The binder covers a patch of the RpiB/LacA/LacB family sugar-phosphate isomerase from Spiroplasma where a helix turns through a short loop into an exposed strand edge. This surface is rich in acidic side chains and offers backbone groups for hydrogen bonding. The binder is an antibody Fv. Every structure and binding effect described here is a computational prediction, not a measurement.

Target sequence: MNKKVIAIANDHSASEFRKPIIEYLEQAGYEVLDLGTKDSKPVDYPDFGVKIAKAIVAQKAELGIAICGTGIGISIAANRFHGVRCALVYEEETTRLARQHNNANVIALGARIISSYKAVELVKIFLDTPISSETRHQNRIKKLD

Starting design: VH: QVQLVQSGAEVKKPGSSVKVSCKASGGARQVLSYSWVRQAPGQGLEWMGWISTSIDKTNYAQKFQGRVIITADESSNTAYMELNSLKSEDTAVYYCAKLRMRYTEEDLPILTMFLEIWGQGTMVTVSS VL: DIVLTQTPLSLPVSLGDQASISCRSSQSLVNSEGDNLLHWYLQKPGQSPKLLIYKASNRYSGVPDRFSGSGSGTDFTLKISRVEAEDLGVYFCSQTLNSDAITFGAGTKLELK

Folding the sequences together gives this model.
């Protein structure tokens, strides 16, 4: 049985942005592994990409949410790890497909790019969308690893 | 929705032990953390302890330390509370509850915690 | 241990009344992020407790909006804007700031006059 722990990691750009996401995770019944920084003191986003990637690889969390200013840097850092499939997402359809077709186990969000309200909607889609069992998608996922 | 179904009522002699089960079912997500709370007849609520499989930690109220054993079996989605050396004042309804928490990785300090969903309760009567 | 003092212990009401229940903590319940780790439960006669409000003011899923929680630090209030028959029972506050010694208030019985 996979644990239903959700990891969240962020740099300083998301110290306020993360709050509605955490509230959603708590209200939806998840246990949360909080790997992010809580204040605005400058930190290096690659460190947090590494933290969330390690949590996923070690199976300390099933899925992860990574946040920096654009989401791009933290996504690049997380994707350095085998077994991590971090999708940079900005809107509903690509978030759903990242989970459903690509078996993304982390999404990356841009705190300066989307609203925290939109971010909560994308997190909900990511967590609620089942992965596809179709053979063609499973074969393509293997190639991403 | 997650439901917690507890084992049935028990009548015990002083000095014996009781083990109450709490099976989680009906949810898409596995329950990782449980708390136990008891309520003596006509009285308020008394916390006994909690277990979290997500952080591999068990914690007991000081009053029950040494008499209570709380365990969880992830494969059966079931938590257990065993109370030893029973006395008449242990007569109570025993509740399990799904525990929600947010924690950090460093020393696993708990940032938020609350008892979300409660089982139906198990009456344990201790009488000679 | 953190002591929670509820007042009143008994609150007689008529249906349709506003009800207000206080919970006072012996110490601040604010965590490092500014969250108040004070929660409210309702135990209806013959039933297990049910969560109403978590972290002082957050209404749990399925809880009617006539229930509201407020307060911070040491002083907390649960309000019911219009009491209905299904709201009768015992209300408990609980704190989890000290996860090693979770405590409850003694309860407030909401009952008909």
């Amino acid at each position: 049985m996979n644990k239903k722990v959700i990891a969240i990691a962020n740099d300083h750009s998301a110290s306020e942005f993360r709050k509605p996401i955490i509230e959603y995770l708590e209200q939806a019944g998840y246990e949360v592994l909080d790997l992010g920084t809580k204040d605005s003191k400058p930190v290096d986003y690659p460190d947090f990409g590494v933290k969330i990637a390690k949590a996923i690889v070690a199976q300390k969390a099933e899925l992860g949410i990574a946040i920096c200013g654009t989401g791009i840097g933290i996504s690049i850092a997380a994707n350095r790890f085998h077994g991590v499939r971090c999708a940079l997402v900005y809107e509903e359809e690509t978030t759903r497909l990242a989970r459903q077709h690509n078996n993304a186990n982390v999404i990356a969000l841009g705190a300066r790019i989307i609203s925290s309200y939109k971010a909560v909607e994308l997190v909900k889609i990511f967590l609620d969308t089942p992965i596809s069992s179709e053979t063609r998608h499973q074969n393509r996922i293997k190639k991403l690893d | 929705q997650v439901q917690l179904v507890q084992s049935g009522a028990e009548v015990k002699k002083p000095g014996s032990s009781v083990k109450v089960s709490c099976k989680a079912s009906g949810g898409a997500r596995q329950v990782l953390s449980y708390s136990w709370v008891r309520q003596a007849p006509g009285q308020g609520l008394e916390w006994m302890g909690w277990i979290s499989t997500s952080i591999d930690k068990t914690n007991y109220a000081q009053k029950f330390q040494g008499r209570v054993i709380i365990t969880a079996d992830e494969s059966s989605n079931t938590a257990y509370m065993e109370l030893n050396s029973l006395k008449s004042e242990d007569t109570a309804v025993y509740y399990c509850a799904k525990l929600r928490m947010r924690y950090t990785e460093e020393d696993l300090p708990i940032l938020t915690m609350f008892l979300e969903i409660w089982g139906q309760g198990t009456m344990v009567t201790v009488s000679s | 241990d953190i002591v929670l003092t509820q007042t009143p212990l008994s609150l007689p009401v008529s249906l349709g009344d506003q009800a207000s229940i206080s919970c006072r903590s012996s110490q601040s319940l604010v965590n490092s992020e500014g969250d108040n780790l004070l929660h409210w439960y309702l135990q209806k006669p013959g039933q297990s407790p049910k969560l109403l409000i978590y972290k002082a003011s957050n209404r749990y899923s399925g809880v009617p909006d006539r229930f509201s929680g407020s307060g911070s630090g040491t002083d907390f209030t649960l309000k019911i804007s219009r009491v209905e028959a299904e709201d009768l029972g015992v209300y408990f506050c609980s704190q989890t700031l000290n996860s090693d010694a979770i405590t409850f208030g003694a309860g407030t019985k909401l009952e008909l006059k």

Binder residues are marked HC (heavy chain) or LC (light chain), and unmarked residues belong to the target. Numbering is sequential along each chain. Each mutant is built on and compared with the reference, the best design so far.

## Mutant 1: HC S52A and HC M101F

HC S52, in CDR-H2, only grazes E31. HC M101, in CDR-H3, rests against E31 and forms a backbone hydrogen bond with V32. The double mutant ranks far higher and becomes the reference.

HC A52 has no lasting contact, HC F101 keeps both of methionine's interactions, and HC R29 gains a salt bridge to D128. This comparison alone cannot divide the credit.

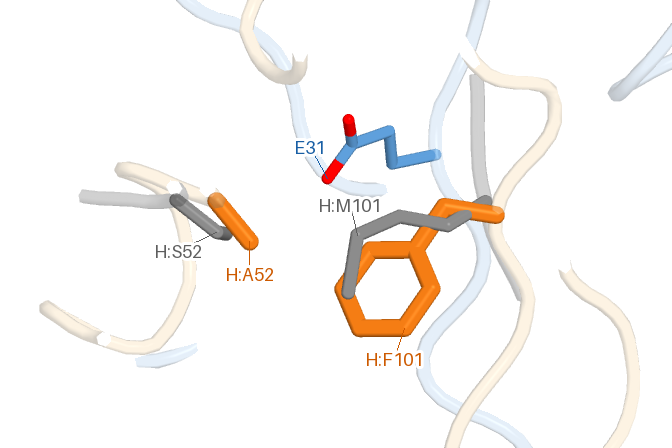
HC M101F and HC S52A are shown near E31, with old side chains gray, new ones orange and target residues blue. The close-ups each come from a single predicted structure, whose polar contacts are dashed; the discussion ignores those that don't recur across predictions.

## Mutant 2: HC F101N

HC F101, which lies against E31 and pairs with the V32 backbone, becomes a small polar residue. By the model, this mutant is less likely to bind.

Asparagine still touches E31 but loses the bond to V32, and HC Y103 no longer rests on V32. The ring may help seat CDR-H3 along the strand, and it stays.

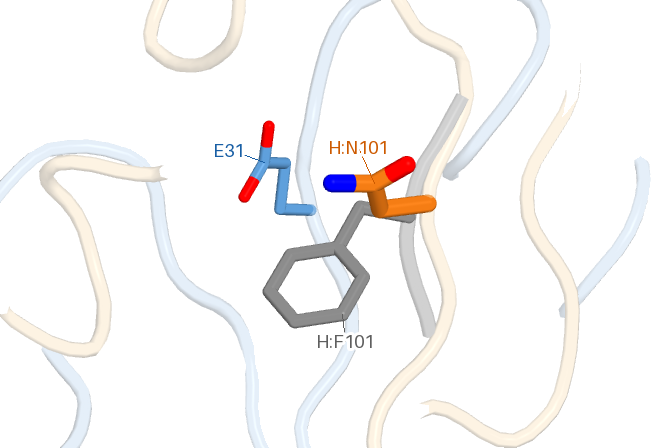
HC F101N is shown with E31.

## Mutant 3: HC L32I

In CDR-H1, HC L32 sits against K4 and E31. Its isomer isoleucine ranks higher and is carried forward.

HC I32 touches the same pair. Elsewhere, HC E74 gains a salt bridge to K4 and HC Y103 reaches V5, while HC S33 loses a backbone bond to E31. Branching closer to the backbone may settle the loop slightly differently.

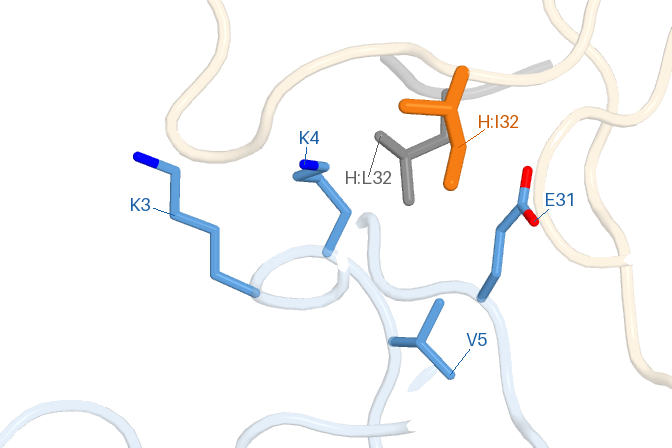
HC L32I is shown with K3, K4, V5 and E31.

## Mutant 4: HC F101M

This substitution restores methionine where HC F101 meets E31 and the V32 backbone. The mutant ranks far lower, so phenylalanine is kept.

Methionine makes the same direct contacts, which therefore do not explain the gap, though HC R29 loses its bridge to D128. This isolated reversal suggests that HC M101F drove much of the gain in mutant 1, perhaps because a rigid ring holds the loop better than a flexible chain.

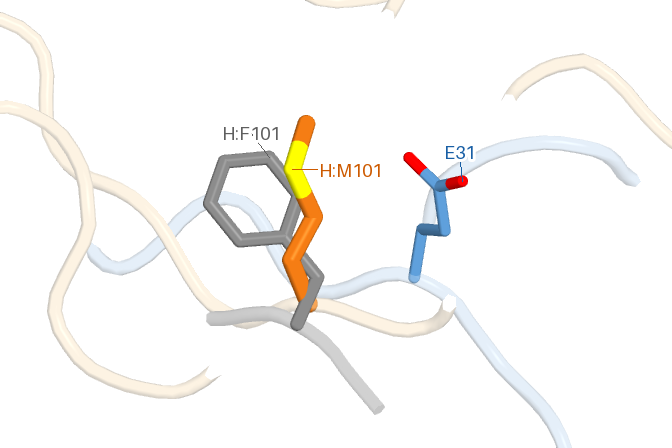
HC F101M is shown beside E31.

## Mutant 5: HC R100N

In the reference, HC R100 of CDR-H3 forms a salt bridge with E23 and leans on E26 and Q27. With asparagine, the model finds binding more likely, and this becomes the new reference.

HC N100 hydrogen-bonds to the E26 backbone, HC K98 bonds to the G29 backbone, and LC Y54 settles against E26 and Q27. A shorter side chain may let both chains fit around the helix end, outweighing the lost salt bridge.

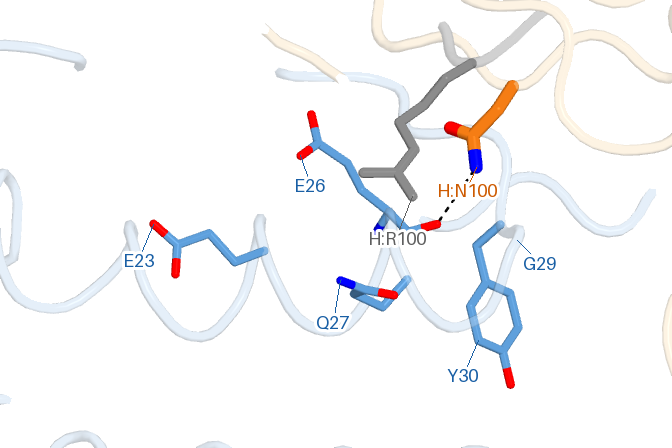
HC R100N is shown with E23, E26, Q27, G29 and Y30.

## Mutant 6: HC S54Q and HC L111N

HC S54 in CDR-H2 hydrogen-bonds to E31, and HC L111 in CDR-H3 lies against D34 and K38. The pair ranks far lower and is dropped.

HC Q54 keeps the bond and adds contact with V5, but HC N111 leaves D34 and only brushes K38. LC Y54 also loses its close fit to the helix. Lost nonpolar cover or crowding by glutamine could be responsible.

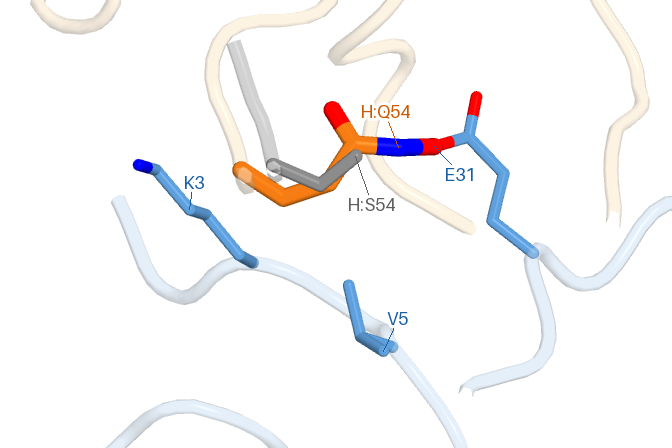
HC S54Q is shown with K3, V5 and E31.

## Mutant 7: HC Q30L and LC Y60E

HC Q30 in CDR-H1 skims M1, K3 and K4, while LC Y60 in CDR-L2 skims Q27. Together, the substitutions make binding less likely by the model, and neither is kept.

Neither new residue holds a contact, and LC R59 and LC S61 lose their backbone bonds to Q27. Extra negative charge near an acidic helix is a plausible cause, but the leucine may also contribute.

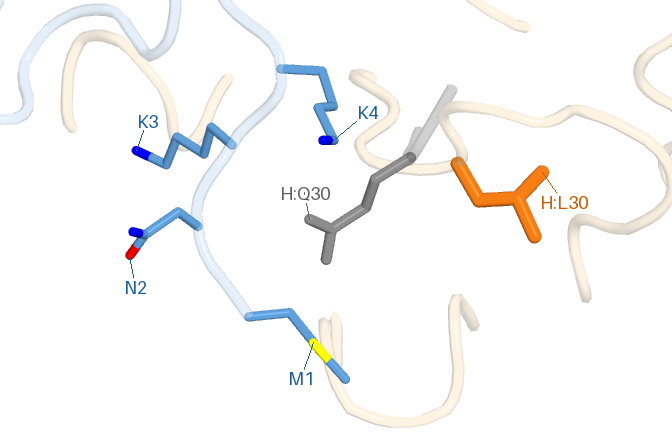
HC Q30L is shown with M1, N2, K3 and K4.

## Mutant 8: HC N100S

HC N100, bonded to the E26 backbone, is shortened to serine. The result ranks lower, and asparagine stays.

Serine makes the same bond, but LC Y54 loses its contact with E26 and its bond to Q27. Asparagine, between serine and arginine in size, may best support the neighboring contacts.

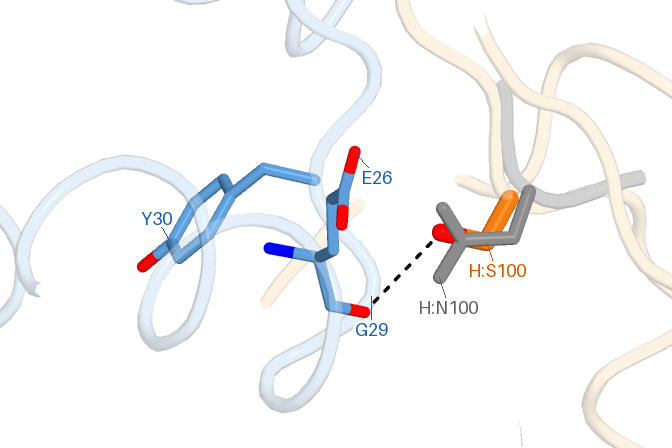
HC N100S is shown with E26, G29 and Y30.

## Mutant 9: LC Y60F

LC Y60, in faint contact with Q27, loses its hydroxyl. The ranking is essentially unchanged, and the reference stands.

Phenylalanine rests more fully on Q27 without evident benefit, and the hydroxyl appears dispensable.

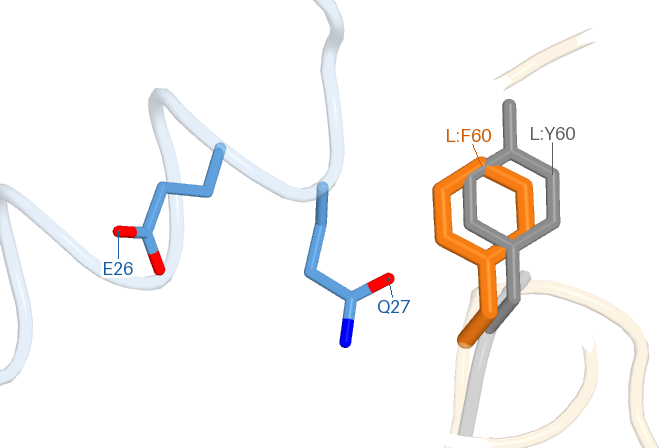
LC Y60F is shown with E26 and Q27.

## Mutant 10: LC Y54D

The framework residue LC Y54 covers E26 and Q27 and hydrogen-bonds to Q27. Aspartate here is far less likely to bind, by the model, and is discarded.

It keeps a bond to Q27 but replaces the ring's broad contact with a negative charge near E23 and E26. Repulsion and lost packing probably both count.

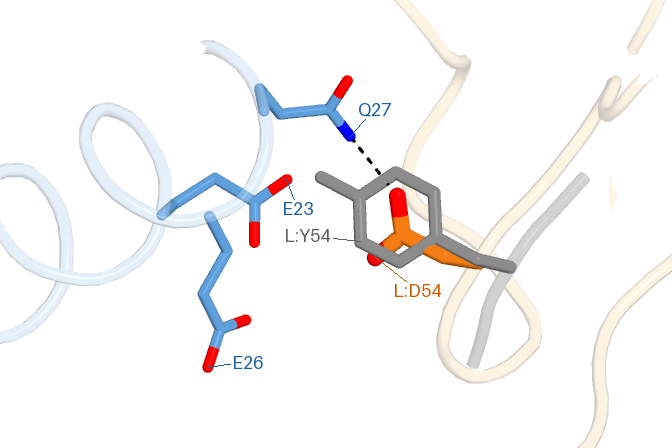
LC Y54D is shown with E23, E26 and Q27.

## Mutant 11: LC E33D

LC E33, in CDR-L1, touches K38 and lies near the like-charged D34. The shorter acid ranks lower, so glutamate remains.

Aspartate gains a salt bridge to K38 while staying close to D34. The contacts do not explain the decline.

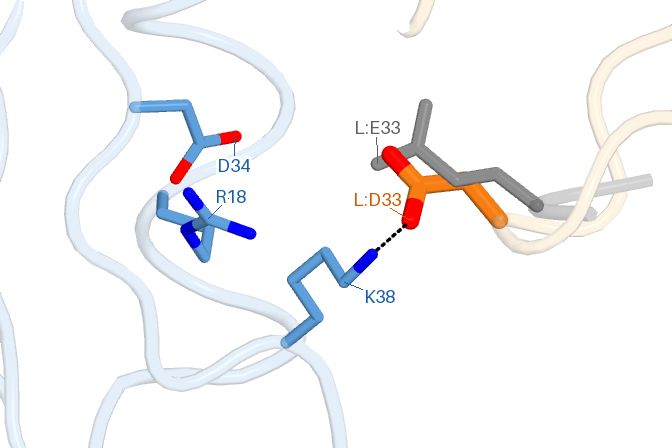
LC E33D is shown with R18, D34 and K38.

## Mutant 12: HC R29L and HC L99Y

HC R29 in CDR-H1 lies on Y30, hydrogen-bonds to it and forms a salt bridge with D128. HC L99 in CDR-H3 hardly reaches E31. This mutant ranks far lower and is set aside.

HC L29 touches K4, G29 and Y30 but makes neither polar link, and HC Y99 finds no steady partner. HC E105 also loses a salt bridge to K60. Losing arginine's bonds may be costly, though the bulkier tyrosine could also disturb CDR-H3.

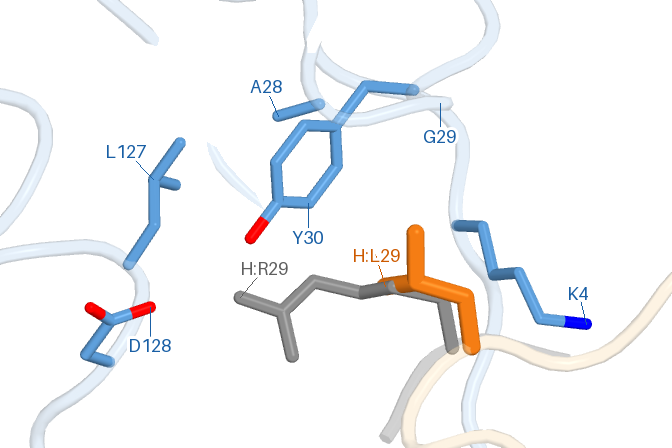
HC R29L is shown with K4, A28, G29, Y30, L127 and D128.

## Mutant 13: HC L111Y and HC E116K

Within CDR-H3, HC L111 contacts D34 and K38, and HC E116 just reaches Q27 and G29. The model rates the combination far less likely to bind, so the reference holds.

HC Y111 bonds to K38 but leaves D34, and HC K116 bonds to the backbone of Q27 and A28. Meanwhile, LC Y54 and LC S61 lose contacts with the helix. The new bonds may come at the expense of the light chain's fit, and either substitution could be responsible.

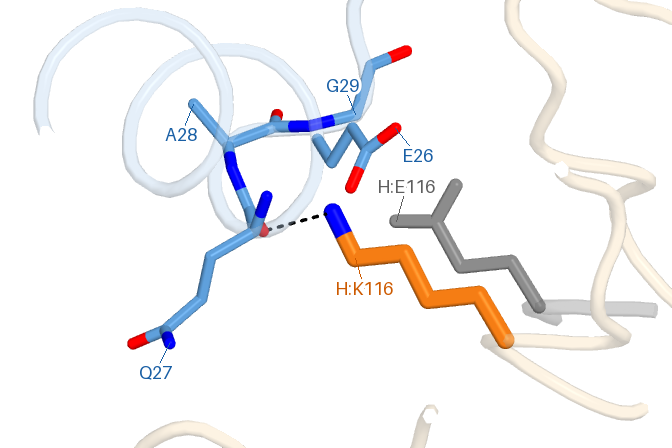
HC E116K is shown with E26, Q27, A28 and G29.

## Mutant 14: HC F114R

HC F114, in CDR-H3, has only marginal contact with E26. Arginine ranks far lower and is not retained.

It bonds to the E26 backbone, while LC Y54 and LC R59 lose contacts with the helix. The phenylalanine may support the antibody's own structure, a role arginine would fill poorly.

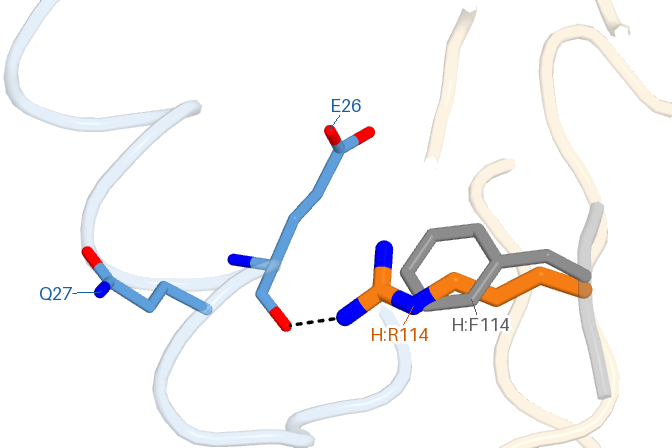
HC F114R is shown with E26 and Q27.

## Mutant 15: HC R102L

HC R102 in CDR-H3 lies across I22, V32 and D34 and forms a salt bridge with D34, despite the nearby positive R18. With leucine, the design ranks far lower and is dropped.

The model cannot place this mutant reliably, so its contacts are unknown. Arginine probably suits the site by combining a long nonpolar stem with a charged tip, which leucine lacks.

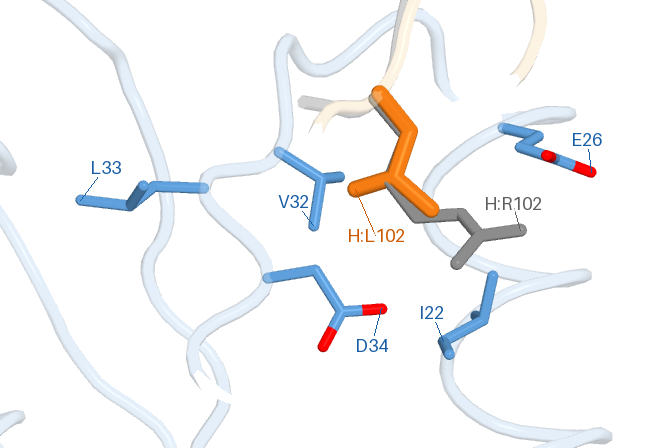
HC R102L is laid onto the reference pose, with I22, E26, V32, L33 and D34.

The best design overall is mutant 5, which carries HC L32I, HC S52A, HC R100N and HC M101F. It ranks far higher than the start, and its interface is predicted with confidence.

Final design: VH: QVQLVQSGAEVKKPGSSVKVSCKASGGARQVISYSWVRQAPGQGLEWMGWIATSIDKTNYAQKFQGRVIITADESSNTAYMELNSLKSEDTAVYYCAKLNFRYTEEDLPILTMFLEIWGQGTMVTVSS VL: DIVLTQTPLSLPVSLGDQASISCRSSQSLVNSEGDNLLHWYLQKPGQSPKLLIYKASNRYSGVPDRFSGSGSGTDFTLKISRVEAEDLGVYFCSQTLNSDAITFGAGTKLELK

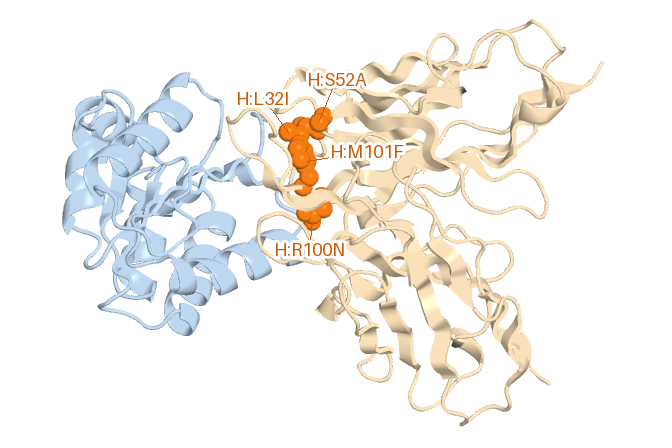
The whole final complex is shown with the target pale blue, the binder pale orange and side chains that differ from the start as orange spheres.

On this target, the predictions favor a CDR-H3 that runs along the strand from V32 to D34, held by backbone bonds from HC F101 and HC Y103. They favor an aromatic ring at HC 101 against E31, and arginine at HC 102 to cover I22 and V32 and pair with D34. Isoleucine is preferred to leucine at HC 32, beside E31.

At the helix end, they favor a mid-sized polar residue at HC 100, tyrosine at LC 54 over E26 and Q27, and phenylalanine at HC 114. LC 60 accepts either tyrosine or phenylalanine. HC R29 and HC L111 look worth keeping, although both were changed only in double mutants.

The predictions argue against placing an acid at LC 54, near E23 and E26, and against assuming that any positive charge suits an acidic surface. Here a new salt bridge or hydrogen bond does not reliably raise the ranking, especially when the light chain loses its fit around Q27.